Changing a nanobody against flagellar protein FliT

The target was flagellar protein FliT from Litoreibacter ponti.

Target sequence: MGSLLRVLKEIRWRLDRMDWERISEHCTDAQAIVATLQSSSSVEISEEGSKALAGMATQMAWLSKLSDKALHEDGPIDQVKVKNMLNRNTLKATALQVELKEKALNA

Starting nanobody, numbered sequentially along the chain: EVKLVESGGGLVQPGGSLRLSCAASGSTIDDFIIGWYRQTPGKQRDLVADIGLLGRTYYGDSVKGRFTISRDNTKNTVYLQMNSLKPEDTAVYYCYGYDEDGNEYWGQGTQVTVSS

In silico complex, binder last:
Amino acid sequence: MGSLLRVLKEIRWRLDRMDWERISEHCTDAQAIVATLQSSSSVEISEEGSKALAGMATQMAWLSKLSDKALHEDGPIDQVKVKNMLNRNTLKATALQVELKEKALNA
Amino acid sequence: EVKLVESGGGLVQPGGSLRLSCAASGSTIDDFIIGWYRQTPGKQRDLVADIGLLGRTYYGDSVKGRFTISRDNTKNTVYLQMNSLKPEDTAVYYCYGYDEDGNEYWGQGTQVTVSS
């Protein structure tokens, strides 16, 4: 869970610098982390948390494709839309981290 | 207060080597994006190298294969080994850090001059 928040934070930092190659690489990292969380023995992820993870995976795949488009200069990129998406995913990941920490403490 | 202090700059002949150090104080750099930018007069600062939050290293195209960034968390220090130096590497080199809270930190800069 901490690694997912680090990846989202780094993507946000790279976006401010329009570093599309690094963004694409880190979108792949994010997808791998989400896949691990979805299949991990931490089976106590809530239905809401599971829905958030699936949404994040979809949005990271979308951002990966968008980053590849930006590298080929196919047109302008809506950075505001991407930043808003990253902020929303960061909030969902933070909420999930809090849930998992509290379940671990109460276990 | 977080502070970054560069050292190791100087005058060197083409083909020579230098090692820059950036000592951090006021916070550990374990969870920083941290690295080096350089600036020549009249131009914007250019990325030289950085270490991301997952520990991967990244290099600007003009320095790939010649420069190596490394970090020693026990000494709270980041290094830039610069080999095969060229006159075009002449610049002020700045240490740069970005912490967990989104704060940016810059060092004072160290001059590197490569002169034939």

Every structure here was computed, and every verdict rests on prediction, with no affinity measured.

We began with Leu53Ile + Tyr58Phe in the nanobody's CDR2, and predicted affinity was lower. Leu53 had rested against the target's Arg6, Lys9 and Glu10, while Tyr58 hydrogen-bonded to its His26. Phenylalanine lacks the hydroxyl for such a bond, but the variant could not be placed reliably, leaving the cause open.

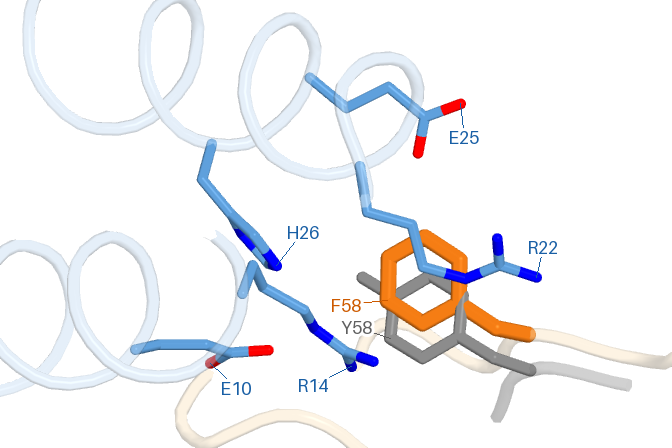
Tyr58Phe near target Arg14, Arg22 and His26, with the old side chain gray, the new one orange and target residues blue. Each close-up shows one of several predicted models, with close polar atoms joined by dashes; a bond that most other predictions lack is treated as absent in the text.

With Arg56Tyr + Tyr58Ser, the modelled interface deteriorated. Arg56, also in CDR2, had formed salt bridges with the target's Glu25 and Asp29, which neutral tyrosine cannot do. No dependable binding geometry emerged.

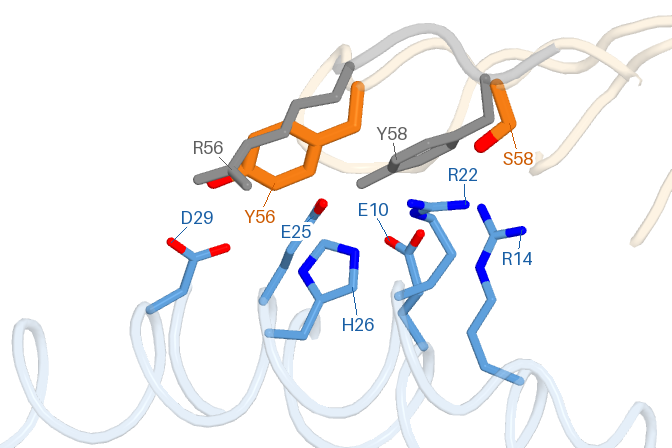
Arg56Tyr + Tyr58Ser laid onto the parent's pose, near target Glu25, His26 and Asp29.

Arg56Thr + Tyr98Leu was predicted to bind worse. It gave up the same positive charge, along with a CDR3 ring lying against the target's Trp13. Either loss could have mattered, as the new placement was uncertain.

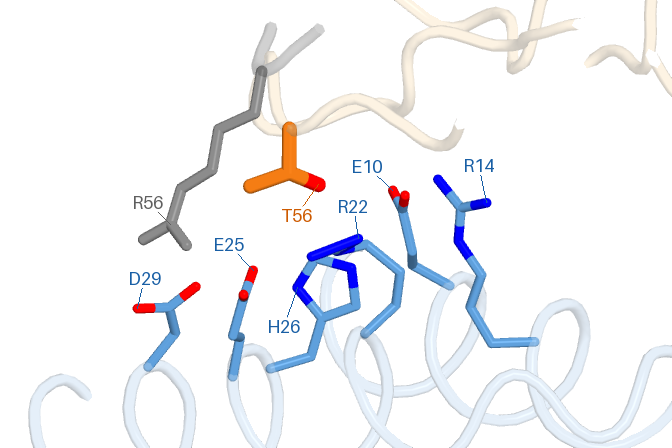
Arg56Thr near target Glu25 and Asp29.

Next, Asp31Asn + Gly52Tyr was predicted to be harmful. Asp31 in CDR1 had paired with the target's Arg6, and Gly52 in CDR2 had just grazed its Glu10 and Arg14. Lost charge and crowding are both plausible causes, with no trustworthy model to separate them.

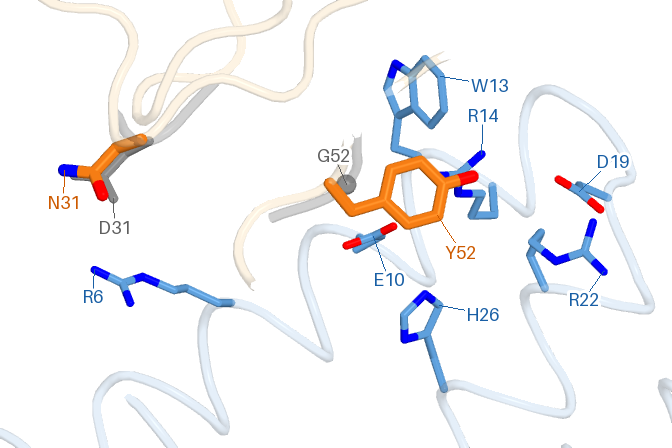
Asp31Asn + Gly52Tyr laid onto the parent's pose, near target Arg6, Glu10 and Arg14.

For Arg56Asp + Tyr96Leu, predicted affinity was lower. An acid would now face the target's acidic Glu25 and Asp29, and leucine could not reproduce the hydrogen bonds from CDR3's Tyr96 to target Trp13 and Arg17. The complex itself remained uncertain.

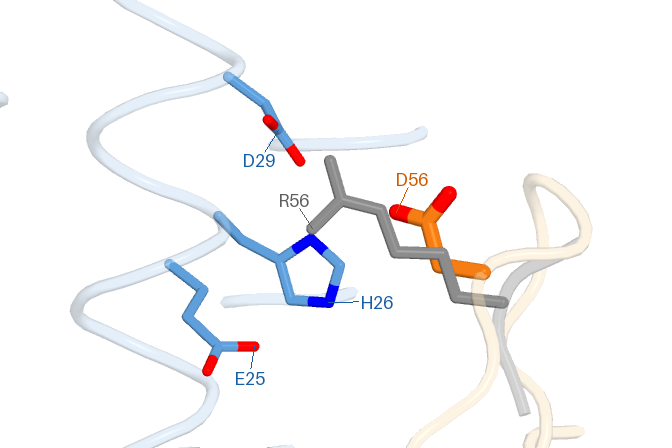
Arg56Asp near target Glu25, His26 and Asp29.

Leu54Thr + Tyr58Gln was predicted to be harmless, with no clear gain. Leu54 in CDR2 had touched the target's Val7 and Asp29; threonine met Val7 and His26 and added a backbone hydrogen bond to Glu10. Gln58 made only faint contact, so gains and losses may have cancelled. The starting design remained the parent sequence.

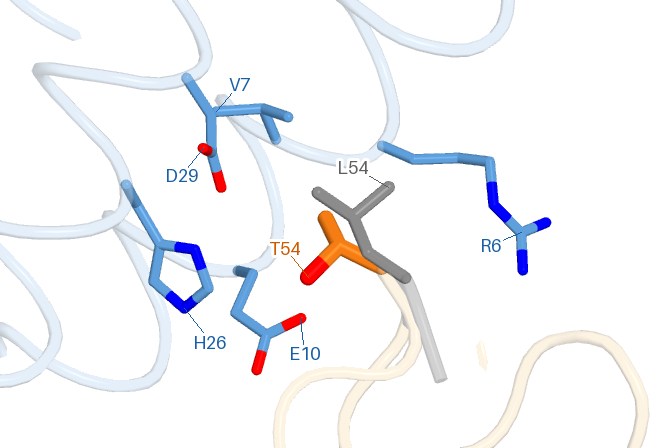
Leu54Thr near target Val7, Glu10, His26 and Asp29.

With Tyr58Lys + Gly102Ser, the modelled interface improved. Lys58 gave up tyrosine's bond to target His26 but formed a salt bridge with Asp19, despite the like charges of Arg14 and Arg22 nearby. In CDR3, Ser102 hydrogen-bonded to the target's Lys9, where glycine had made no lasting contact. Either addition could explain the gain, and both entered the parent sequence.

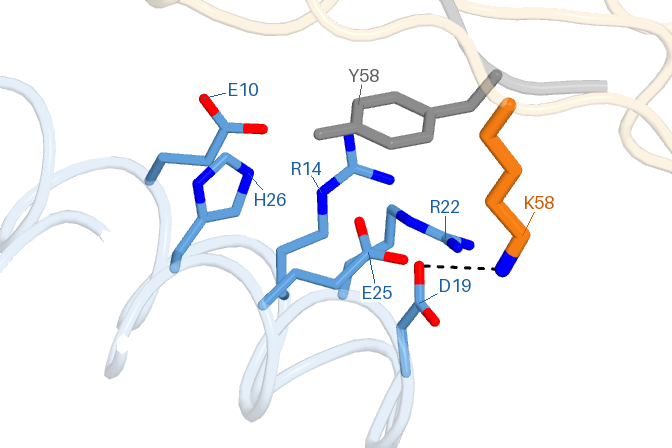
Tyr58Lys near target Arg14, Asp19, Arg22 and His26.

From there, Lys58Leu + Tyr96Ile was predicted to bind far worse. These hydrocarbon side chains could supply neither the salt bridge to target Asp19 nor the hydrogen bonds to Trp13 and Arg17. That probably mattered, although no reliable complex was obtained.

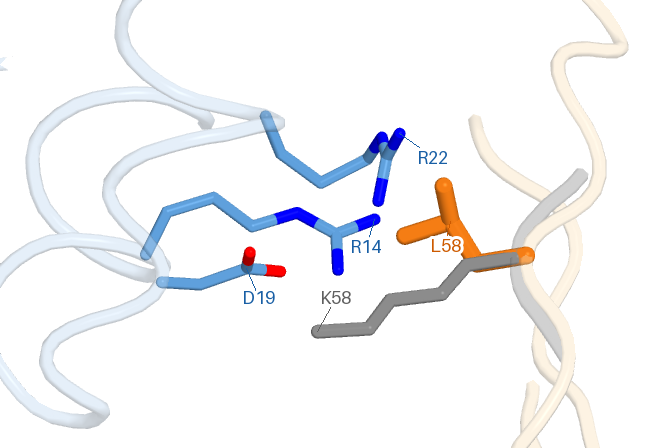
Lys58Leu laid onto the parent's pose, near target Arg14, Asp19 and Arg22.

Leu53Ile + Asp101Leu lowered predicted affinity. Ile53 kept the backbone bond to the target's Glu10, but lost the one to Arg6 and the packing against Lys9. Position 101 in CDR3 only brushed that lysine before and after, so suspicion falls on isoleucine, which branches closer to the backbone.

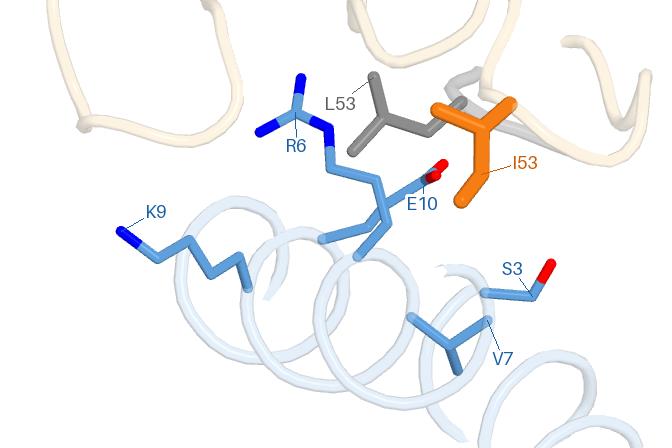
Leu53Ile near target Arg6, Lys9 and Glu10.

Under Leu53Asn + Arg56Tyr, the modelled interface deteriorated sharply. A polar group replaced the leucine lying along the target's Arg6 and Lys9, and the charge that paired with its Asp29 was removed. The variant's position was too uncertain to apportion blame.

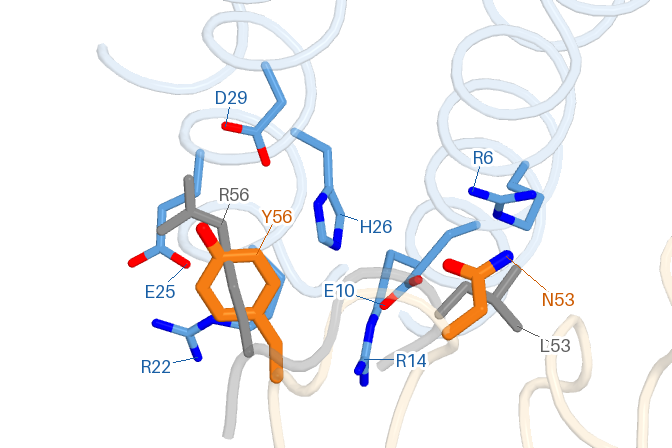
Leu53Asn + Arg56Tyr near target Arg6, Glu10, His26 and Asp29.

Ile33Lys + Gly52Arg was predicted to be very harmful. Ile33 in CDR1 had nestled against the target's Glu10 and Trp13. Long, positive side chains may have been hard to fit so near its Arg14, but there was no credible model to check.

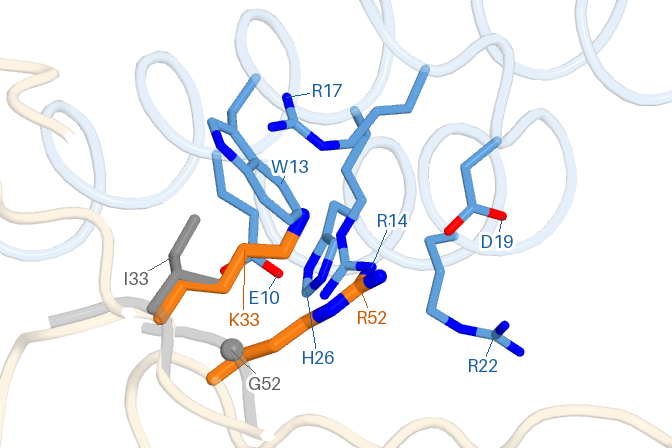
Ile33Lys + Gly52Arg laid onto the parent's pose, near target Glu10, Trp13 and Arg14.

Leu53Ile + Tyr98Arg was predicted to bind worse. Arg98 kept contact with the target's Trp13 and gained a salt bridge to Glu10, but approached the positive Arg6 and Arg14. Ile53 lost leucine's backbone bonds, and the bonds from Tyr96 to target Arg17 and Ser102 to target Lys9 vanished. The new salt bridge apparently could not compensate.

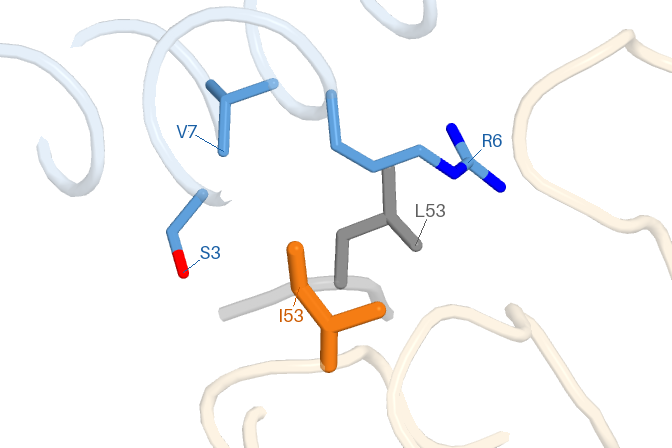
Leu53Ile near target Ser3, Arg6 and Val7, with the old binder laid onto the new pose.

For Leu54Phe + Glu100Leu, predicted affinity was higher. Where leucine had met the target's Val7 and Asp29, Phe54 spread across Arg6, Val7 and His26. Position 100 in CDR3 kept its backbone bond to target Lys9, which needs no particular side chain. The ring's broader packing is a plausible explanation, though untested alone. Both mutations were carried forward.

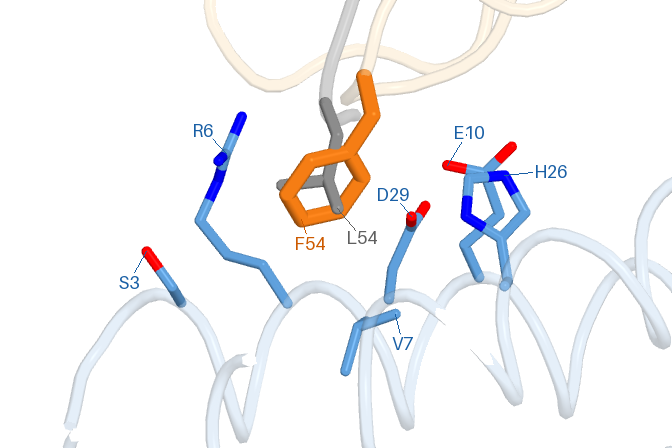
Leu54Phe near target Arg6, Val7, His26 and Asp29.

Arg56Tyr + Lys58Arg made the modelled interface deteriorate badly. Tyr56 lay against the target's Arg22, Glu25, His26 and Asp29, but offered Asp29 a hydrogen bond in place of a salt bridge. Arg58 paired with target Asp19 while nearing the positive Arg14 and Arg17. Charge matching may have mattered more here than breadth of contact.

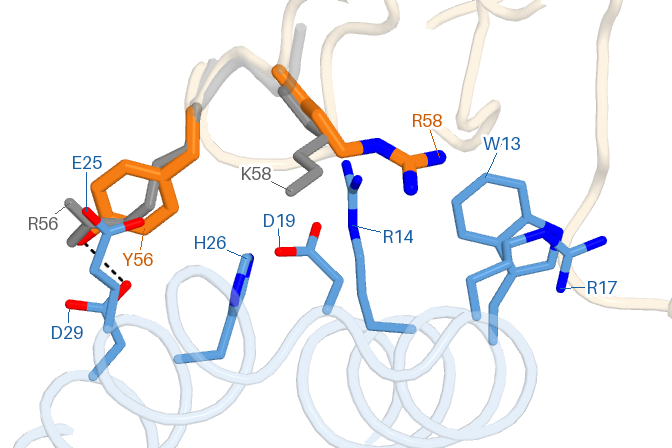
Arg56Tyr + Lys58Arg near target Arg14, Arg17, Asp19 and Asp29.

With Arg56Asn + Tyr98Phe, predicted affinity was much lower, and the placement was unreliable. Phenylalanine preserved the ring that had lain against the target's Lys9 and Trp13, whereas asparagine abandoned the charge facing Asp29. That makes position 56 the likelier cause, without proving it.

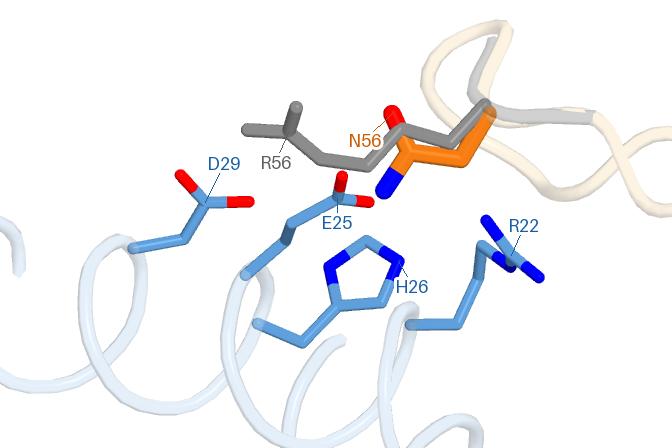
Arg56Asn laid onto the parent's pose, near target Glu25, His26 and Asp29.

Thr57Asn + Glu104Arg was predicted to bind much worse. Thr57 in CDR2 and Glu104 in CDR3 had only skimmed the target's Arg22 and Arg17, respectively, so those contacts explain little. Repulsion between Arg104 and target Arg17 is possible, but no convincing complex was found.

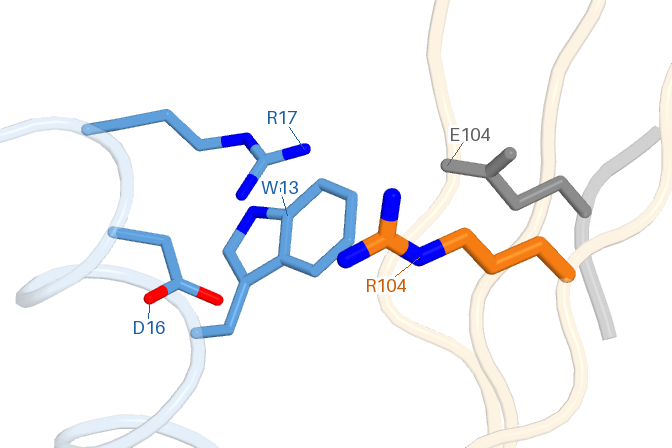
Glu104Arg near target Trp13, Asp16 and Arg17.

Leu53Tyr + Asp99Leu was predicted to be helpful. In this parent, Leu53 had packed only against the target's Arg6. Tyr53 covered Lys9 and Glu10 too, keeping the backbone bond to Glu10 while losing that to Arg6. The nanobody's Asp30 gained a backbone bond to target Arg6, and Phe54 reached target Ser3. Position 99 in CDR3 stayed marginal, suggesting that the ring, lying along long side chains, contributed more. The pair joined the parent sequence.

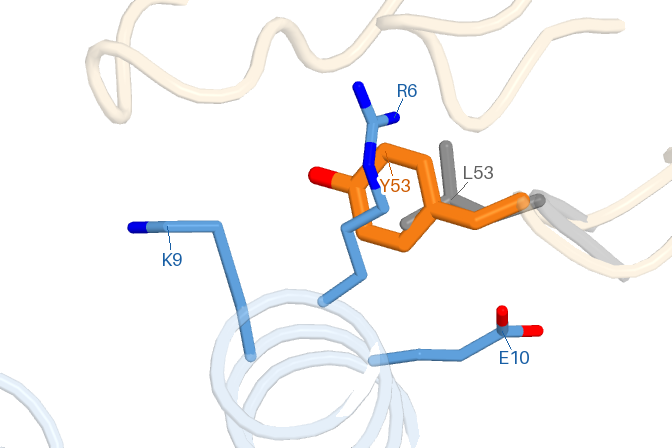
Leu53Tyr near target Arg6, Lys9 and Glu10.

With Asp50Ser + Tyr98Val, the modelled interface deteriorated severely. Serine could not maintain the salt bridge from CDR2's Asp50 to target Arg14, and valine offered target Lys9 and Trp13 less surface than tyrosine. Without a dependable model, neither loss could be singled out.

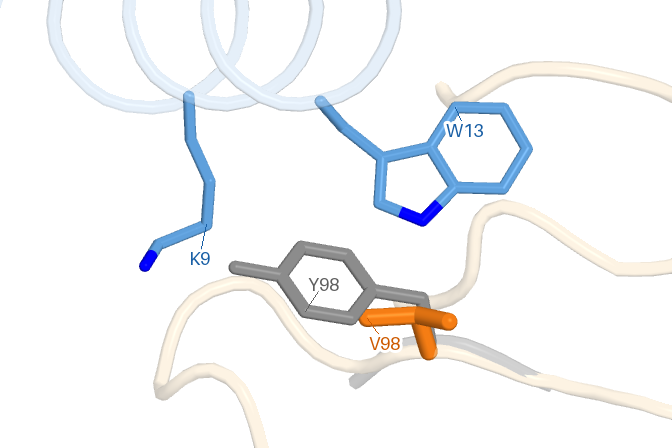
Tyr98Val laid onto the parent's pose, near target Lys9 and Trp13.

The best design therefore carried Leu53Tyr + Leu54Phe + Tyr58Lys + Asp99Leu + Glu100Leu + Gly102Ser. Its interface was confidently modelled, and it was predicted to bind far better than the start.

Its sequence was: EVKLVESGGGLVQPGGSLRLSCAASGSTIDDFIIGWYRQTPGKQRDLVADIGYFGRTKYGDSVKGRFTISRDNTKNTVYLQMNSLKPEDTAVYYCYGYLLDSNEYWGQGTQVTVSS

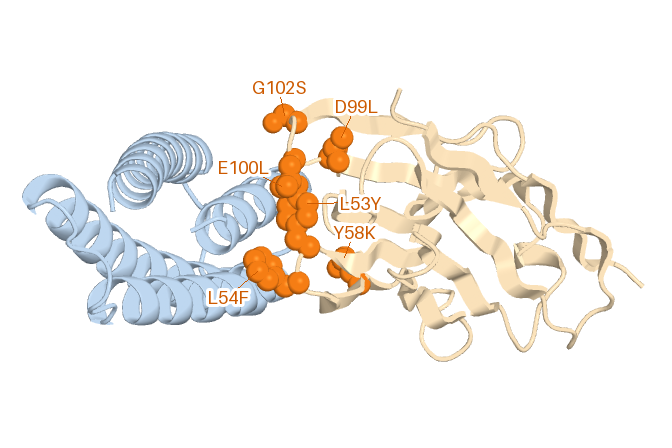
The whole final complex, with the target pale blue, the binder pale orange and side chains differing from the start as orange spheres.

So what does this largely helical patch of FliT want? Mutations always came in pairs, so individual preferences are inferences. The predictions favor aromatic rings at nanobody positions 53 and 54, covering the target's Arg6, Val7, Lys9, Glu10 and His26. They favor keeping Ile33, Tyr96 and Tyr98 around target Trp13, with Tyr96 also hydrogen-bonding to Arg17. Beside target Lys9, they favor a small hydrogen-bonding residue at 102 and accept leucine at 99 and 100.

They also favor matched charges: nanobody Asp31, Asp50 and Glu104 opposite target Arg6, Arg14 and Arg17, and nanobody Arg56 and Lys58 opposite target Asp29 and Asp19. What they discourage is replacing Arg56, putting isoleucine or asparagine at 53, adding bulk at 52, or introducing arginine at 58, 98 or 104, near the target's own arginines. Every variant that did so was predicted to bind worse.